The target was a lysozyme inhibitor LprI family protein from Photobacterium, and the sequence used may be only one domain of it.

Target sequence: MTSTDHLTQTEMNQMASDSYNRSLSKMNEIYSQLMNKLDNDQTEAYGSAQSKWIEYIEAHARSVANMYKGGSIYPLIYYSELETLVFERTARLQSELDELENIGLP

Starting binder, a 90-residue minibinder: MKEELKEALEELKKALPEEEQEEMDEIMKGFEEIADDPDFDEEDYEEMEVLYSLIENAIENGDDPRVILYIAKKMLARLRLRKELRRLNR

Modelled complex:
């Protein structure tokens, strides 16, 4: 061991939270671009779906992290699960945005 | 960092039951595959540093390696998705 400091659990928890927030911001950028291309009825439907999806991922991530309730690793598990779900949603939103922008591309 | 992470994962694997050792092998193959990606950025390396620190802390504290296996699986999934998002964004 070279006595180089490695990250503490507190530092890793904070980094996970920060990473999740950055990922959430990126998802929201793509979501906004998608909304700008929709009419009012479509915007309302997408808004409802996005809101319910956010509620779902928070509940799901909590259910996963609760297996480690009481442990200092709990926030890392919680934010890691949230971030994974956000990446999945981002890819889906990006694909839908591409379809709207690129109708007619091969 | 890749080499150090691989060595850390190998050490952690020894503490897992046989079925989960196979799962860890699959995860390590996934990391090896994605480590050849020339488009790796600072966020990708940050995730690998977190995983490395988490493994080292678990080994020092005698923590349950299954929680690390779970985190590694999720991290690999995110790295793959980040690669796909870069591809879609070209």

Every structure and every outcome below was computed, with a model scoring the interface, and nothing was measured in a laboratory.

## Round 1: E47→Q and R82→F

With the starting design as the reference, the binder took two changes together: E47→Q in helix 3 and R82→F in helix 4. The pair was predicted to give much looser binding, so the reference stayed as it was. In the reference, binder E47 lay close to target E83, two negative charges near each other, while binder R82 packed against target F87. The model did not settle on a reliable placement for the variant, so its new contacts cannot be read. Glutamine removed an apparent charge clash, yet the pair still failed. The loss of arginine's positive charge may have contributed, but the two changes were not separated.

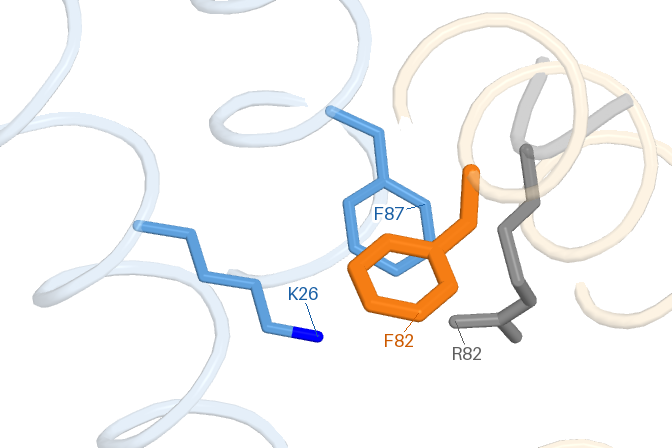
Close-up of R82→F beside the target's K26 and F87, with the old side chain in gray, the new one in orange and the target's residues in blue. The close-ups each come from a single predicted structure, whose polar contacts are dashed; the description keeps to bonds found in a majority of the models.

## Round 2: Y70→G and K74→Q

Both changes fell in binder helix 4: Y70→G and K74→Q. Their predicted consequence for complex formation was a large loss, and neither was kept. In the reference, Y70 packed on target V64 and I77 and hydrogen-bonded to target E81. K74 formed a salt bridge with the same E81 and packed on target T84. Again the model gave no trustworthy placement for the variant. Glycine has no side chain and glutamine has no charge, so the likeliest reading is that the pair gave up much of the grip on E81. Which change mattered more is unknown.

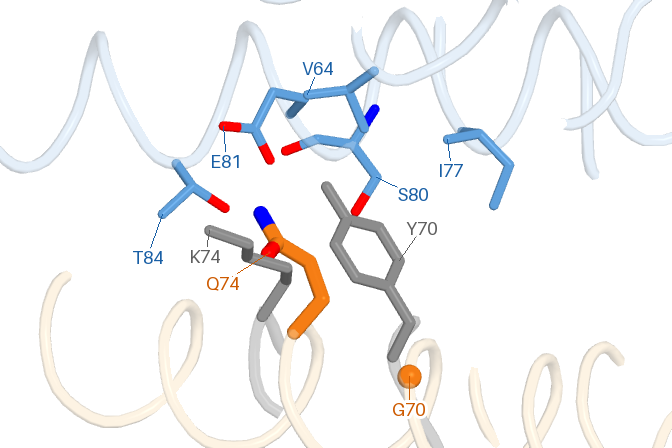
Close-up of Y70→G and K74→Q, laid onto the earlier design's pose, near the target's V64, I77, S80, E81 and T84.

## Round 3: R78→K

A single change was made in helix 4 of the binder, R78→K. Predicted affinity for the target was greatly improved, and R78→K was carried into the reference. The arginine had hydrogen-bonded to target S80, through both its side chain and its backbone, and to T84. It had also packed on E83, T84 and F87 and formed a salt bridge with E83. Lysine kept the salt bridge, the packing and a hydrogen bond to S80, but lost the others. Nearby, binder Y70 lost its hydrogen bond to E81 and its packing on V64, and picked up M67 instead. Lysine's positive charge plausibly explains why the site still worked, but the contacts do not show why it scored so much better than arginine.

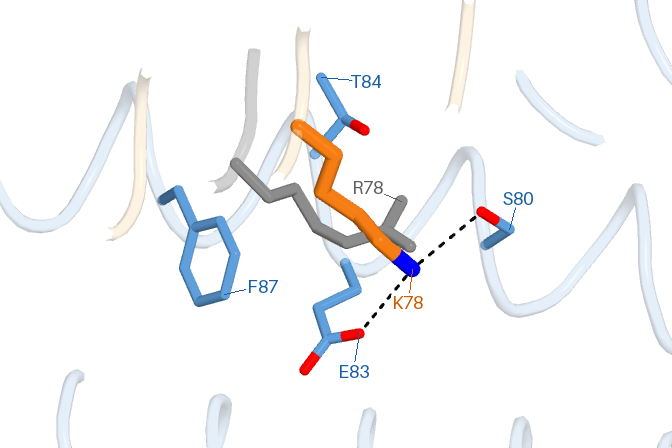
Close-up of R78→K among the target's S80, E83, T84 and F87.

## Round 4: Y52→M

In binder helix 3, Y52→M was tried alone. The variant's association with the target was predicted to be on par with the reference, which was left unchanged. Y52 had packed on target H6, in a loop. M52 made no steady contact with the target, and neighboring binder residue S53 also lost its packing on H6. That these losses cost so little suggests that the tyrosine's contact with H6 contributed little to the predicted binding.

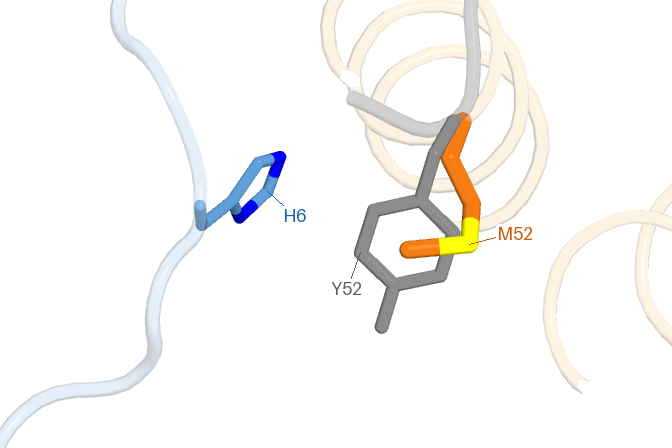
Close-up of Y52→M beside the target's H6.

## Round 5: E56→K and L81→V

The binder now took E56→K in helix 3 and L81→V in helix 4. The double variant showed essentially unchanged predicted binding, and neither change was kept. At position 56, glutamate and lysine both packed on target H6, despite their opposite charges. At position 81, valine still packed on target F87 and E88, as leucine had. Both are greasy, branched side chains, which probably explains why the contacts survived. Because the changes were made together, a small benefit from one could have hidden a small cost from the other.

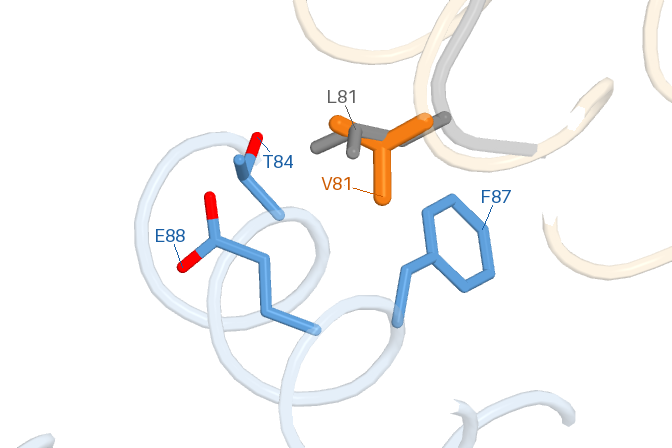
Close-up of L81→V near the target's T84, F87 and E88.

## Round 6: N57→M and R82→E

One change was in helix 3, N57→M, and the other in helix 4, R82→E. Together they were predicted to bind far more loosely than the reference, which was kept. Binder N57 had hydrogen-bonded to target H6 and, through its side chain, to the backbone of target L7. Binder R82 had packed on target F87 while lying near the like-charged K26. No dependable placement emerged for the variant. Methionine's side chain cannot replace asparagine's pair of hydrogen bonds, which is a reasonable suspect, but R82→E could equally have been responsible.

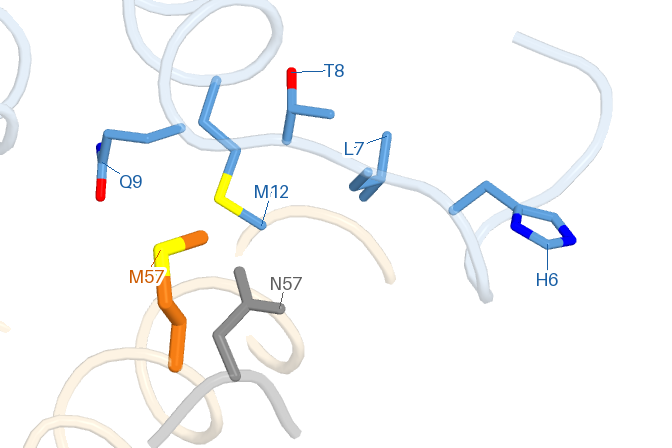
Close-up of N57→M near the target's H6, L7, T8, Q9 and M12.

## Round 7: E56→K and Y70→E

E56→K returned, this time paired with Y70→E in helix 4. The predicted consequence for complex formation was a clear gain, and both changes entered the reference. K56 packed on target H6, just as E56 had. Y70 had packed on target M67, whereas E70 made no steady contact with the target, and binder K74 lost its salt bridge with E81. On contacts alone this looks like a net loss, so they do not explain the gain. Nor can the credit be assigned: E56→K had made no visible difference alongside L81→V, and Y70→E had not been tested alone.

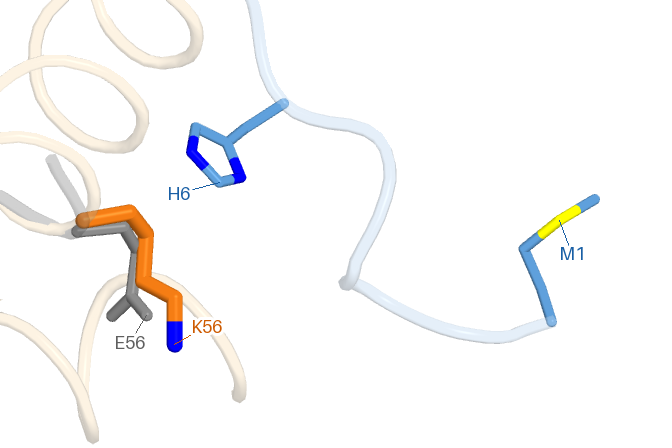
Close-up of E56→K near the target's M1 and H6.

## Round 8: S53→N and N89→L

The next pair was S53→N in helix 3 and N89→L in helix 4 of the binder. Predicted affinity was about the same, and the reference did not change. S53 had packed on target H6, L7 and M12, with its side chain hydrogen-bonded to the backbone of L7. N53 kept that hydrogen bond and the packing on L7 and M12, but lost H6. N89 had hardly met target Q94, whereas L89 packed on K26, I30 and Q94. Elsewhere, binder E43 lost its salt bridge with K26, and N57 its hydrogen bond to H6. The new greasy contacts may simply have offset these polar losses.

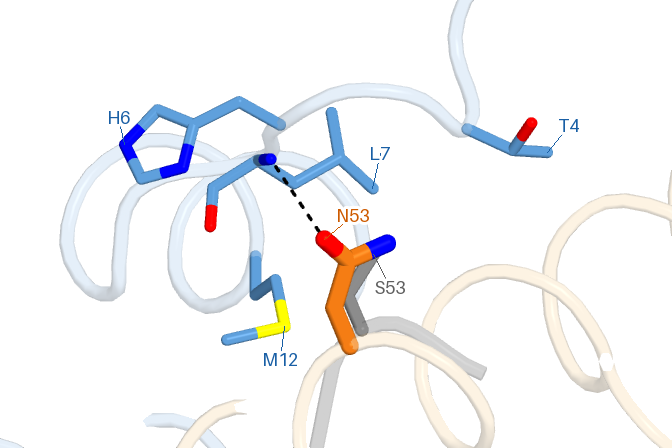
Close-up of S53→N near the target's T4, H6, L7 and M12.

## Round 9: E49→R

E49→R, in binder helix 3, reversed a charge in a single step. For this variant, association with the target was predicted to be on par with the reference, and the change was not adopted. E49 had made only slight contact with target L7, and R49 packed on both T4 and L7. Binder V50 also gained packing on M15, while L81 lost E88. Neither T4 nor L7 carries a side-chain charge, so reversing the charge here probably had little to act on.

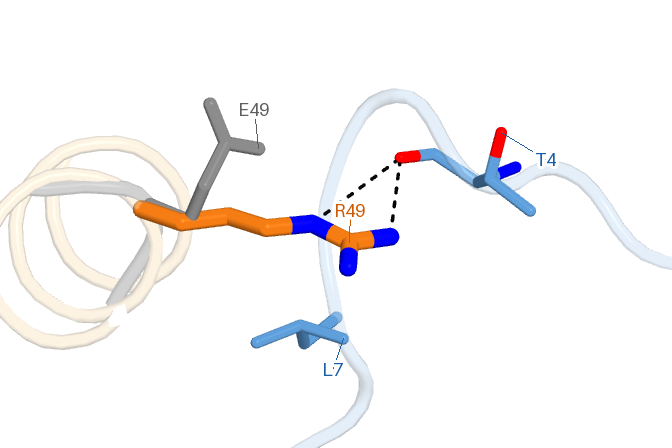
Close-up of E49→R near the target's T4 and L7.

## Round 10: E4→F and R82→F

R82→F was tried again, now with E4→F in helix 1 of the binder. The variant showed reduced predicted binding, so the reference held. Position 4 made no steady contact with the target before or after. F82 packed on target E83, T84 and F87, more partners than R82's F87 alone, and it no longer placed a positive charge near K26. Even so, binder E43 lost its salt bridge with K26, V67 lost Y68 and K78 lost T84. The added aromatic packing apparently did not make up for the arginine and the contacts lost around it, though E4→F may have had a part.

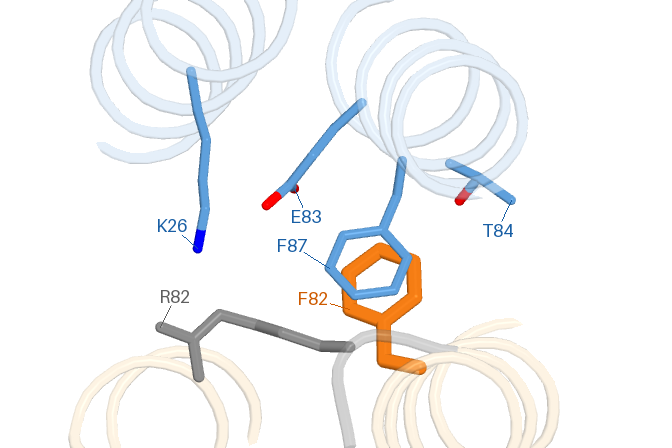
Close-up of R82→F near the target's K26, E83, T84 and F87.

## Round 11: E49→R and V50→I

Two neighbors in helix 3 changed together, E49→R and V50→I. Binding was predicted to be equivalent to the reference, and neither change was carried forward. R49 packed on target L7, which E49 had only grazed. V50 had packed on target M12 and L76, and I50 kept both and added M15. Isoleucine is slightly larger than valine and just as greasy, which probably accounts for the extra contact, but it brought no predicted advantage.

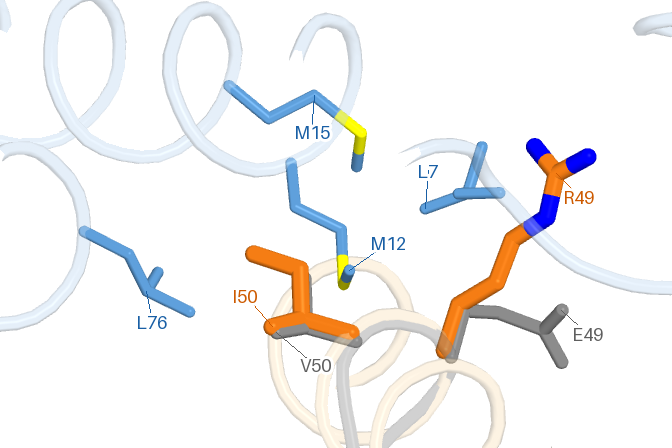
Close-up of E49→R and V50→I near the target's L7, M12, M15 and L76.

## Round 12: L54→I and R90→I

L54→I lay in helix 3 of the binder, and R90→I in the loop at its very end. The predicted consequence for complex formation was no real difference, and the reference stood. Position 54 packed on target M12 and L76 with either side chain, as might be expected of two greasy residues of equal size. R90 had made no steady contact, while I90 packed on target Q94. Binder I71 gained Y68 and L85 lost T90.

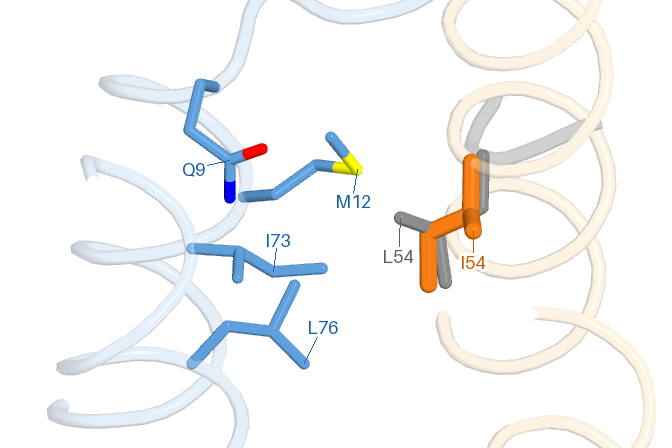
Close-up of L54→I near the target's Q9, M12, I73 and L76.

## Round 13: Y52→F and K78→Q

Here Y52→F in helix 3 accompanied K78→Q in helix 4. Predicted affinity was greatly reduced, and both changes were dropped. In the reference, Y52 packed on target H6. K78 hydrogen-bonded to S80, packed on E83, T84 and F87, and formed a salt bridge with E83. The variant had no reliable placement to examine. Glutamine is polar but uncharged, so it could not keep the salt bridge. Since Y52→M alone had cost almost nothing, K78→Q is the stronger suspect, though this pair does not prove it.

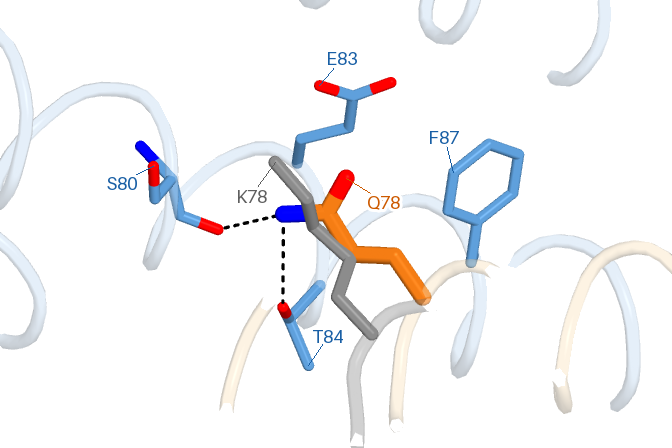
Close-up of K78→Q near the target's S80, E83, T84 and F87.

## Round 14: Y52→T and K78→L

The same two positions changed again, to Y52→T and K78→L. Association with the target was predicted to be strongly disfavored relative to the reference, which remained in place. T52 made no steady contact. L78 still packed on target E83 and F87, but lost T84, the hydrogen bond to S80 and the salt bridge with E83. Packing alone evidently did not rescue this variant, which fits the idea that position 78 needs a positive charge opposite E83. The accompanying change at position 52 keeps that an inference.

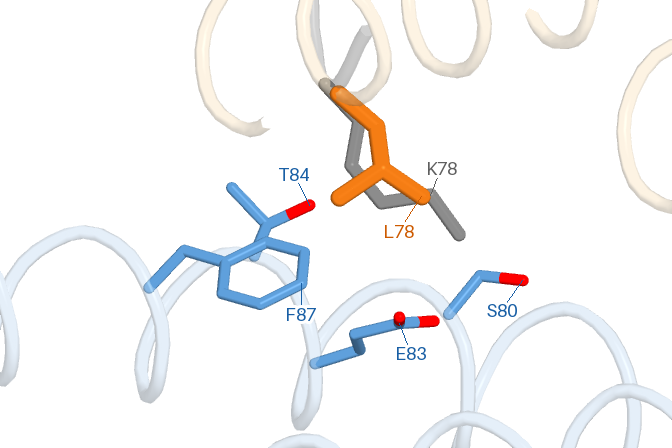
Close-up of K78→L near the target's S80, E83, T84 and F87.

## Round 15: R82→T

R82→T tested position 82 of the binder by itself. The variant showed reduced predicted binding, and the arginine was retained. R82 had packed on target F87 despite its closeness to the positively charged K26. T82 scarcely reached F87. Threonine is much shorter than arginine, which offers a simple reason for the lost packing, and easing the repulsion from K26 did not compensate.

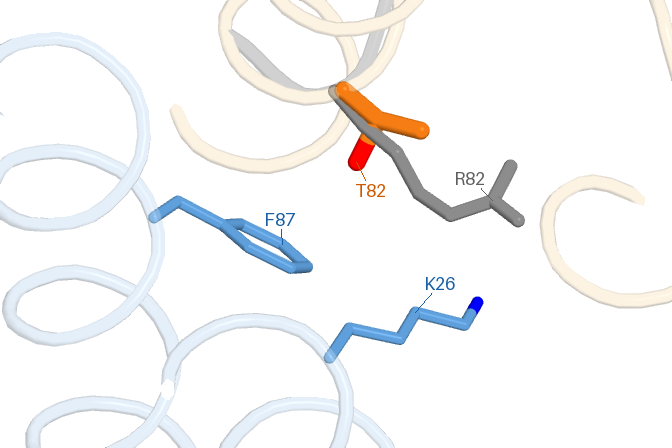
Close-up of R82→T near the target's K26 and F87.

## Round 16: L81→A and R82→V

Neighboring positions in helix 4 of the binder changed together, L81→A and R82→V. This pair was predicted to bind much more loosely, and the reference was kept. L81 had packed on target F87 and E88, while A81 made no steady contact with either. V82 still packed on F87, as R82 had. Alanine was probably too small to fill leucine's place, but the loss of R82 may also have contributed.

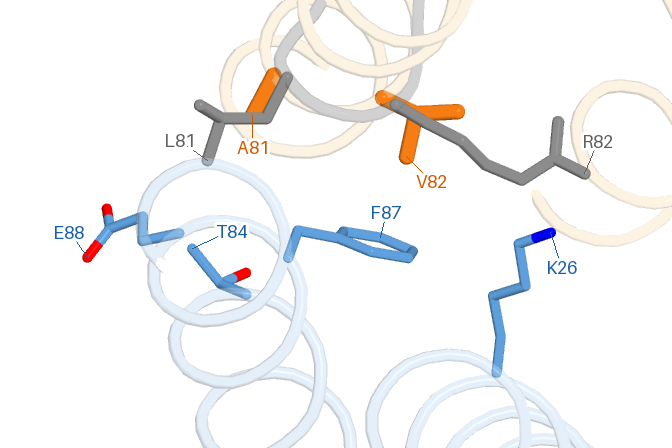
Close-up of L81→A and R82→V near the target's K26, T84, F87 and E88.

## Round 17: E46→N and L85→F

E46→N in helix 3 was combined with L85→F in helix 4. The predicted consequence for complex formation was no clear difference, and neither change was adopted. E46 had packed on target M15 and formed a salt bridge with R22. N46 kept only the packing, as expected for an uncharged side chain. L85 had packed on F87, T90 and A91, whereas F85 reached S23, K26, F87 and T90. Binder E43 lost its salt bridge with K26, while L88 and N89 gained contacts. The gains and losses may have balanced.

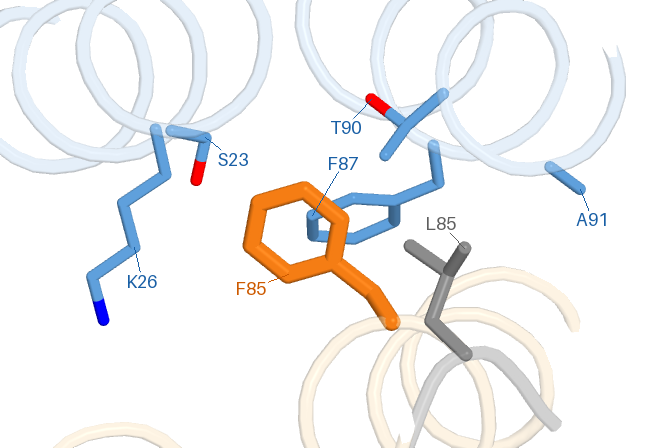
Close-up of L85→F near the target's S23, K26, F87, T90 and A91.

## The best design and what the target wants

The best design was the reference set in round 7, which carries E56→K, Y70→E and R78→K. It was predicted to bind far better than the starting design.

Final binder: MKEELKEALEELKKALPEEEQEEMDEIMKGFEEIADDPDFDEEDYEEMEVLYSLIKNAIENGDDPRVILEIAKKMLAKLRLRKELRRLNR

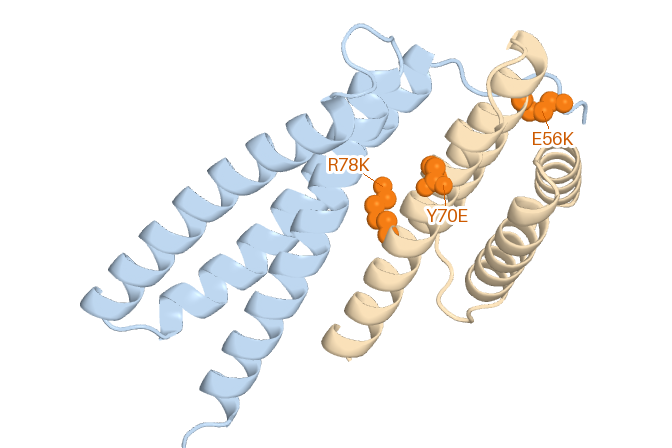
The whole final complex, with the target in pale blue, the binder in pale orange and the side chains that differ from the start shown as orange spheres.

The predictions favor a binder that lays two helices, 3 and 4, against this target. The clearest lesson concerns position 78, which faces target E83: lysine was favored over arginine, and both uncharged replacements did badly, though each came with a change at position 52. Position 82 favors arginine. Threonine alone weakened predicted binding, and phenylalanine, glutamate and valine all appeared in losing pairs, despite nearby K26.

Greasy side chains suit positions 50, 54, 81 and 85, which meet target residues such as M12, L76, F87 and T90. Modest swaps of shape were tolerated there, but alanine at 81 is best avoided, with the caution that it was tested only beside R82→V. At the other end of the interface, S53 and N57 hydrogen-bond to the backbone of L7. Asparagine could stand in at 53, while methionine at 57 appeared only in a failed pair, so a polar side chain is the safer choice. Acidic residues at 43 and 46 suit the target's positive R22, although losing the charge at 46 was tolerated in a pair.

Positions 49 and 52 look forgiving. Lysine at 56 and glutamate at 70 improved the design together, for reasons the contacts leave open, and their separate shares remain unknown.